# A nanobody against an esterase/lipase family protein

The starting design is a 118-residue nanobody that rests all three CDR loops on a largely helical patch of its target, an esterase/lipase family protein from Pseudomonadota.

Target sequence, possibly one domain of the protein: MTAIPKTRVLFVHGMGRSPLSGWPMLRQLKAAGFEVGCFGYFTSVESFSCIAERLARRIAEIAAQGEYILIGHSLGGVLIRAAVNSLPATVRLPAHVFLLGSPTRASRLAQRFGRNPVFRRLTGDCG

Starting nanobody: QVQLVESGGGLVRPGGSLRLSCAASGSPIILYILGWYRQAPGKQRELVARITPFGRTEYADSVKGRFTISRDNAKNAVYLQMNSLKPEDTAVYYCNAEDRLGGTVNYWGQGTQVTVSS

In silico complex, binder last:
Amino acid sequence: MTAIPKTRVLFVHGMGRSPLSGWPMLRQLKAAGFEVGCFGYFTSVESFSCIAERLARRIAEIAAQGEYILIGHSLGGVLIRAAVNSLPATVRLPAHVFLLGSPTRASRLAQRFGRNPVFRRLTGDCG
Amino acid sequence: QVQLVESGGGLVRPGGSLRLSCAASGSPIILYILGWYRQAPGKQRELVARITPFGRTEYADSVKGRFTISRDNAKNAVYLQMNSLKPEDTAVYYCNAEDRLGGTVNYWGQGTQVTVSS
Repeated sequence: MTAIPKTRVLFVHGMGRSPLSGWPMLRQLKAAGFEVGCFGYFTSVESFSCIAERLARRIAEIAAQGEYILIGHSLGGVLIRAAVNSLPATVRLPAHVFLLGSPTRASRLAQRFGRNPVFRRLTGDCG
Repeated sequence: QVQLVESGGGLVRPGGSLRLSCAASGSPIILYILGWYRQAPGKQRELVARITPFGRTEYADSVKGRFTISRDNAKNAVYLQMNSLKPEDTAVYYCNAEDRLGGTVNYWGQGTQVTVSS
């Protein structure tokens, strides 16, 4: 067990996708020492406002536990923007937010995490 | 990214009402915290009212019960209903859009004058 809590990552998938659509990226982040989670929703049965409110509550729970990062693909990025701007002023804001438009940007995000000095320190990556 | 244009200001007698409108373009307002601020001559700009994307509101103590902020996401507009106006409400009123994603960024309109006088 470490003396320092792991940074949490929450992934919000795009329209027509599932929470597992980010699995290759999330696996790499978990291996790098992050605590990863997914947020799922169904646009066919939930309104945008309802989804974003649920997301805001999930973010508030994560924020209470420490430093966190949000990653959104497509509609998931839009939901993150609305949810973050709905948080009470007392809620810790995310350390980073990554908004992805395509699968190739998800690959570049994993590469960018590998180059981040804070990320390298957290992961022990030799570089 | 978002452009804001206020309207609805004017001269009104004490006890009267005005409704300010703020039309937004360039970006959907559902993405922002919207607000109204005011600045009287010789004073600092101060918060009047704020509304989150999903309707949580915050008001300055001096306007609680008299002013109501609302948003219409479909029309991409935000409003301030001002009732029971007092001379101390005289100021330039500014529409604001706040984005806290990746640091706090604010977008401002040019302002609309409200004058409460007999």

Residues are numbered sequentially along each chain, not by an antibody scheme. All structures and outcomes here are predictions, with no experiment behind them.

CDR1 lies against target F48, V78, R81 and N85, while CDR2 spans two helices, from target A52 and E53 across to A82 and S86. CDR3 makes polar bonds to target R81 and N85 and covers the nonpolar V84, L93 and V97. Each design below modifies the current lead, meaning the best design so far, and is compared with it.

## CDR3 and its neighbors along the central helix

Design 1 reverses two binder charges with R56E/R100E. R56 only grazes target S86, whereas R100 hydrogen-bonds through its backbone to target N85, bonds to the backbone of L87 and lies against L93. The pair is strongly disfavored by the calculation, and no reliable binding pose emerges. Losing the R100 side chain may matter, as may adding negative charge to the loop facing target E53.

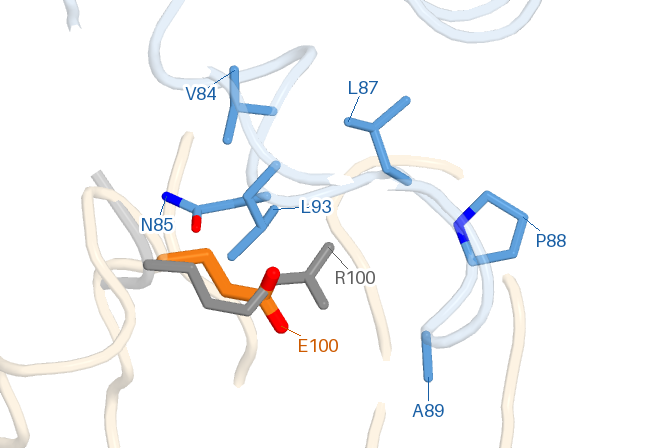
R100E is overlaid on the earlier pose near target N85, L87 and L93, with the old side chain gray, the new one orange and target residues blue. Dashes in these pictures mark polar contacts in a single prediction; only those that persist from model to model count as bonds in the text.

Design 2 is T52S/D99Q/L101V. Binder T52 brushes target N85 and S86, D99 forms a salt bridge with target R81 and a hydrogen bond with N85, and L101 sits against target R81, V84 and V97. This design comes out far behind in the prediction and cannot be placed with confidence. Neutral glutamine cannot keep the salt bridge, a plausible cause, though the three replacements are not separated here.

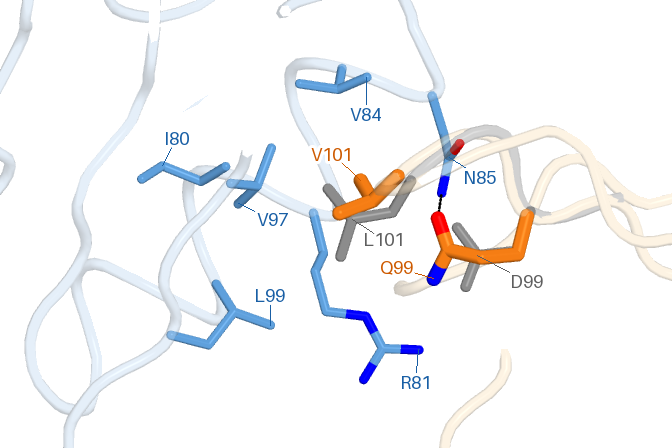
L101V and D99Q are shown with target R81, V84, N85 and V97.

Design 3 introduces three rings through L31H/I33F/L101F. Binder L31 contacts target V78 and R81 and makes a backbone hydrogen bond to N85, I33 leans on that same asparagine, and L101 covers the target's R81, V84 and V97 patch. The combination is expected to reduce affinity sharply. There is no dependable pose to inspect, but rigid rings may crowd a surface that accepted aliphatic side chains.

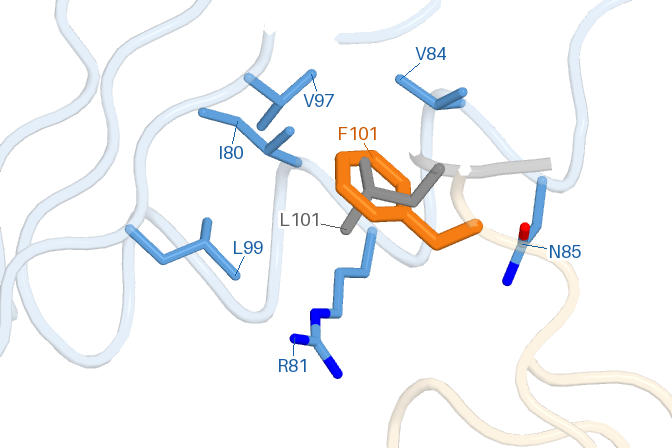
L101F appears beside target R81, V84, V97 and L99.

In design 4, Y32R/E98D/L101R, the same leucine changes along with two marginal binder residues: Y32 skims target R81 and N85, and E98 skims N85. The calculation heavily disfavors the result and finds no convincing pose. Arginine at 101 would bring charge onto two target valines and close to the positive R81, probably a poor match.

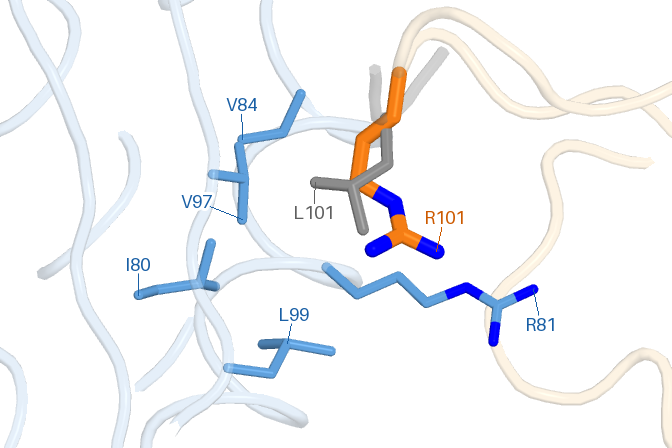
L101R is drawn with target R81, V84 and V97.

Design 5 makes L101V alone, shortening the side chain that meets target R81, V84 and V97. It comes out ahead in the prediction and becomes the current lead. Valine touches the same three residues, so the contacts do not explain the gain; perhaps its compact, less flexible shape fits more easily. In hindsight, suspicion in design 2 falls on D99Q or T52S.

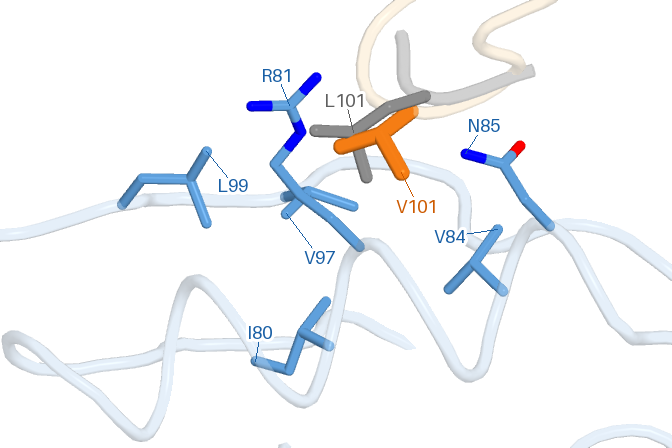
L101V is shown among target R81, V84, V97 and L99.

## CDR2 and the nonpolar patch under CDR3

Design 6 applies P53M/F54L/V101F. Binder P53 rests on target N85 and S86, F54 spreads over target S49, A52, E53, A82 and S86, and V101 occupies the nonpolar patch at V84 and V97. A large reduction in affinity is expected, and the pose is unresolved. Phenylalanine at 101 has now appeared in two such designs, which suggests excess bulk, although removing the proline could also loosen CDR2.

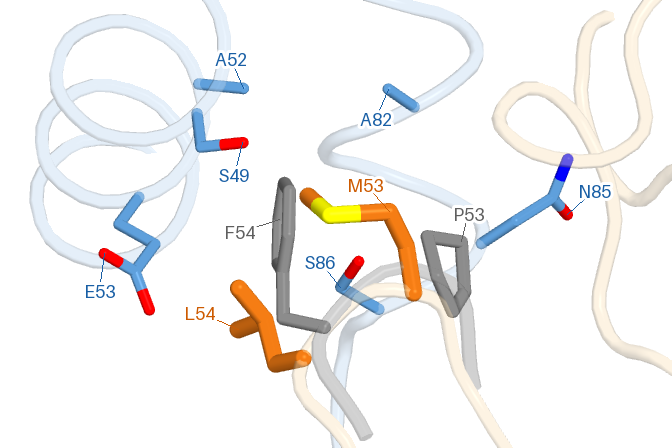
F54L and P53M are overlaid on the earlier pose near target A52, E53, N85 and S86.

Design 7, G55A, adds a methyl group at a CDR2 position with no lasting target contact. The prediction is essentially unchanged, and the current lead keeps its glycine. Alanine does not engage the target either, which probably explains the indifference.

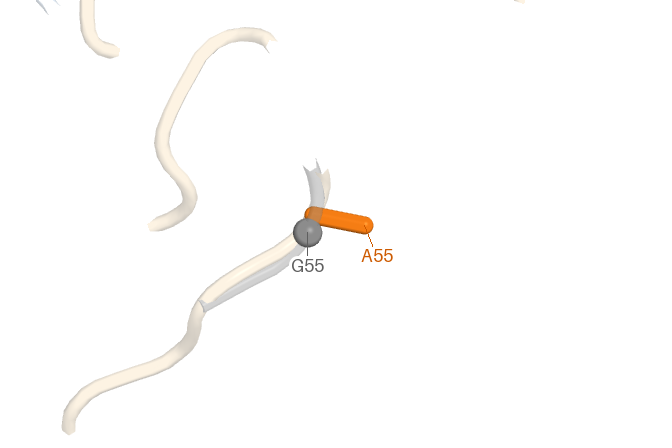
G55A is shown with no target residue near enough to draw.

Design 8 is R56K/V101Q. In the current lead, binder R56 hydrogen-bonds to the backbone of target S86 and L87, while V101 touches target R81, V84 and V97. The design falls far behind in the prediction. Lysine holds no steady contact, and glutamine bonds to the backbone of target R81 and still touches V84 but gives up V97. One new hydrogen bond apparently cannot repay the lost arginine bonds and nonpolar coverage.

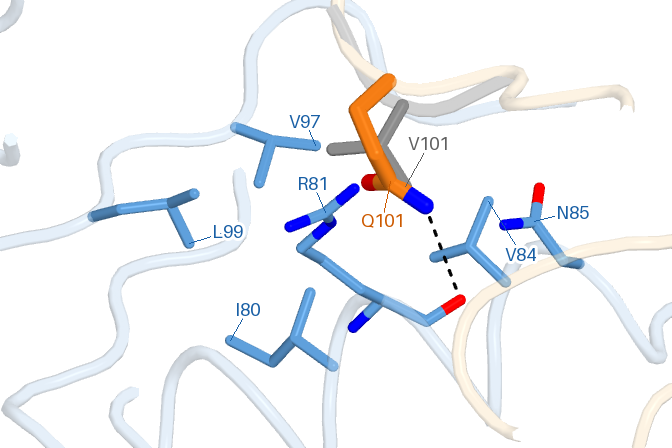
V101Q appears with target R81, V84 and V97.

Design 9 combines T52S/P53Y/G102S. Binder P53 lies against target N85 and S86, T52 just reaches them, and G102 has no regular partner. The calculation disfavors this set. Y53 contacts target F48 and S49 instead, both serines make only glancing contact, and binder R56 loses its bond to target S86. The large ring may shift CDR2 away from the central helix.

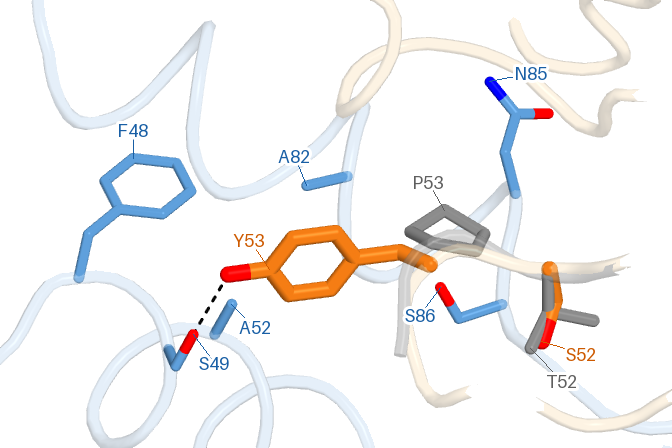
P53Y and T52S are drawn with target F48, S49, N85 and S86.

Design 10 is F54L/G55A/G102E. Binder F54 covers target S49, A52, E53, A82 and S86, while neither glycine has a steady contact. These replacements are expected to enhance affinity, and all three join V101 in the current lead. L54 lets go of target A82 but adds a backbone hydrogen bond to S86, as binder R56 loses its own bond there. E102 forms a salt bridge with target R108. A55 still touches nothing and was neutral alone, so the gain probably comes from the new charge pair, the leucine, or both.

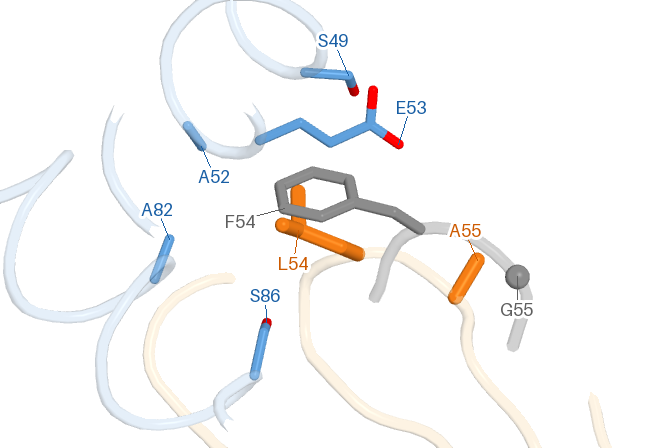
F54L and G55A are shown with target S49, A52, E53 and S86.

## The rim near target L93 and S107

Design 11 makes the single replacement R100L. Binder R100 lies along target L93 and hydrogen-bonds through its backbone to N85. Leucine is strongly disfavored by the calculation, leaving no trustworthy pose. The contacts alone do not explain this, since leucine could in principle supply both. Arginine's reach, or its ability to pair a nonpolar stem with a water-facing tip, may be what suits this site.

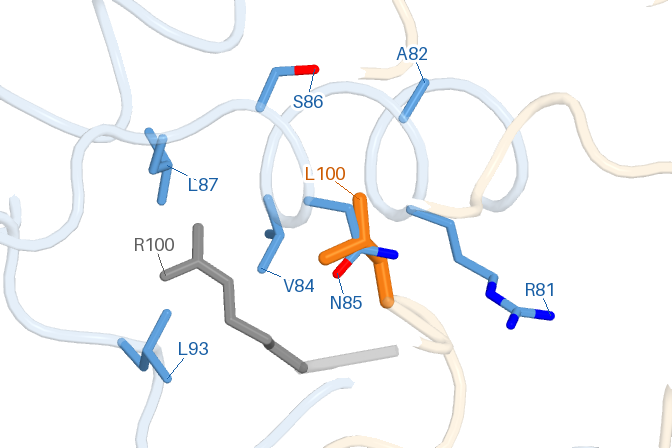
R100L is overlaid on the earlier pose beside target N85, L87 and L93.

Design 12, I30Q/T104I, changes a binder isoleucine that touches target F48 and a threonine with no stable contact. The prediction puts it ahead, and both replacements are carried forward. Q30 hydrogen-bonds to the backbone of target S107, and I104 settles against target L93. Elsewhere, binder L31 gains target A82 and P53 loses target S86. Each new side chain seems to find a chemically suitable partner, but their shares of the gain are unknown.

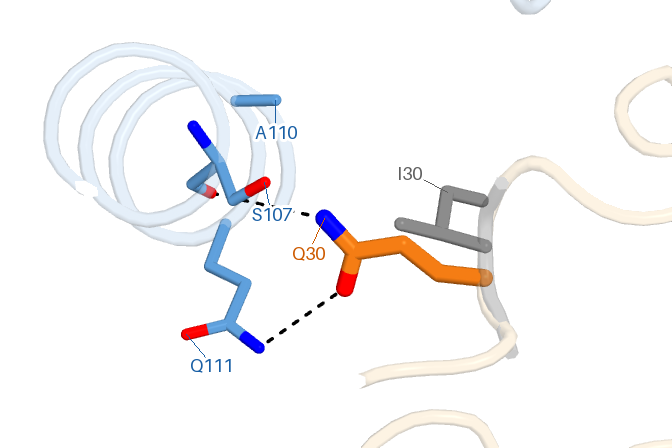
I30Q is shown near target S107, A110 and Q111, with the old binder overlaid on the new pose.

## Around target R81 and out to the loop flanks

Design 13 is L31Y/L54N. Binder L31 sits against target V78, R81 and A82, and L54 against target S49, A52, E53 and S86. Predicted affinity drops steeply. Tyrosine keeps the same partners, while asparagine gains hydrogen bonds to target E53 and S86 but leaves S49 and A52. Polar groups must shed water to bond at an interface, so these bonds may be worth less than the lost packing. The tyrosine could also be a tight fit.

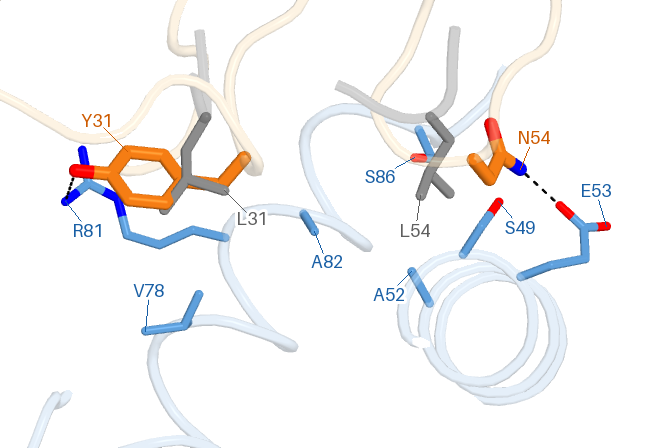
L31Y and L54N appear with target A52, E53, V78, R81 and S86.

Design 14 brings Q30I/R56N/V101Y. In the current lead, Q30 bonds to the backbone of target S107, R56 again bonds to that of S86, and V101 covers the nonpolar patch. This design comes out behind in the prediction. I30 returns to target F48, N56 has no steady partner, and binder L31 loses target A82, although Y101 extends to target L99. The extra packing seemingly fails to offset two lost hydrogen bonds.

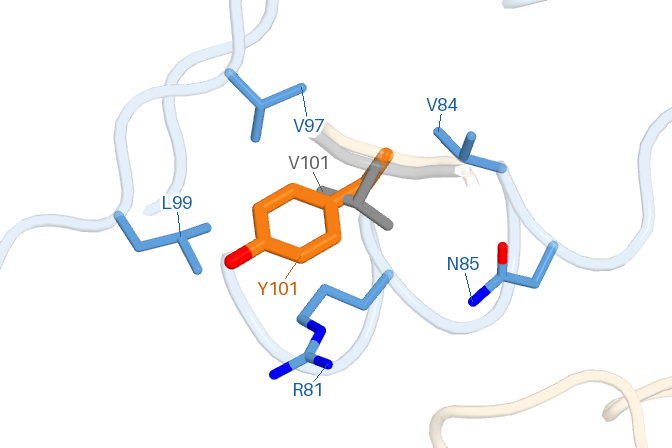
V101Y is drawn with target R81, V84, V97 and L99.

Design 15, D99W, replaces the binder aspartate that pairs with target R81 and hydrogen-bonds to N85. It is expected to reduce affinity. Tryptophan lies against R81 but makes neither polar interaction, and a new salt bridge from binder E102 to target R105 does not make up the difference. This isolated replacement suggests that a small acid suits the site better than a broad ring.

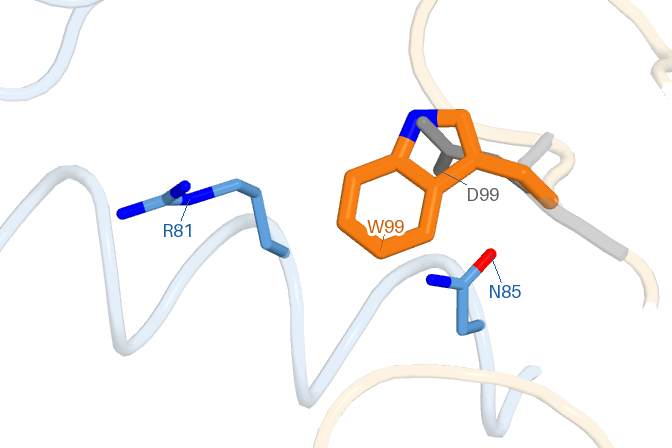
D99W is shown with target R81 and N85.

Design 16 is T52A/D99Q/R100Y. Binder T52 now rests on target S86, D99 engages target R81 and N85, and R100 contacts target N85 and L93. The calculation disfavors it by a wide margin. Alanine and tyrosine preserve their predecessors' contacts, and binder E102 gains target L99, but glutamine only hydrogen-bonds to R81 and loses N85. The missing salt bridge is a likely contributor, as in designs 2 and 15, though removing R100 may also cost.

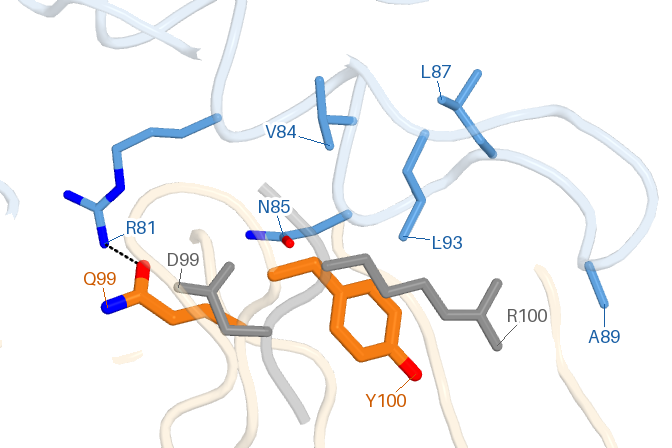
R100Y and D99Q appear beside target R81, N85 and L93.

Design 17, P28S/V105Y, alters binder positions in CDR1 and CDR3 that have no persistent target contact. It comes out about level in the prediction, so the current lead stands. Neither new side chain engages the target, which is presumably why little changes.

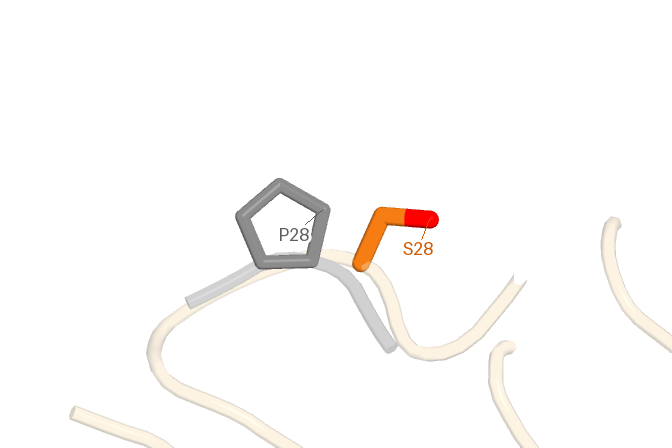
P28S is shown with no target residue within drawing range.

## What the target surface asks of a binder

The best design overall is design 12, which carries I30Q/F54L/G55A/L101V/G102E/T104I. It comes out far ahead of the start in the prediction, with a confidently modelled interface.

Its sequence: QVQLVESGGGLVRPGGSLRLSCAASGSPIQLYILGWYRQAPGKQRELVARITPLARTEYADSVKGRFTISRDNAKNAVYLQMNSLKPEDTAVYYCNAEDRVEGIVNYWGQGTQVTVSS

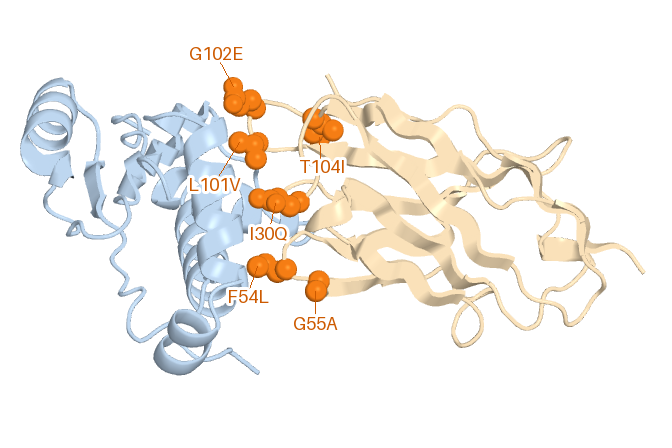
The whole final complex is shown with the target pale blue, the binder pale orange and side chains that differ from the start as orange spheres.

The predictions favor a binder centered on target R81 and N85. An aspartate at binder 99 engages both, while the backbones of binder L31 and R100 also bond to N85. Single replacements support aspartate over tryptophan at 99, arginine over leucine at 100, and valine over leucine at 101, where a compact nonpolar side chain meets target V84 and V97.

Evidence for the surrounding positions comes from combined replacements and is less certain. The favored binder has leucines at 31 and 54 against the helices, proline at 53, and Q30 and R56 reaching the target backbone. It also places an acid at 102 near target R108 and a nonpolar side chain at 104 against target L93. Binder positions 28, 55 and 105 tolerate the replacements tried.

The calculations argue against removing the charges at binder 99 and 100. They also disfavor the designs with rings at 31 or an aromatic at 53, and those with an aromatic, polar or charged residue at 101. Where a design trades nonpolar packing for side-chain hydrogen bonds at 54 or 101, predicted affinity falls.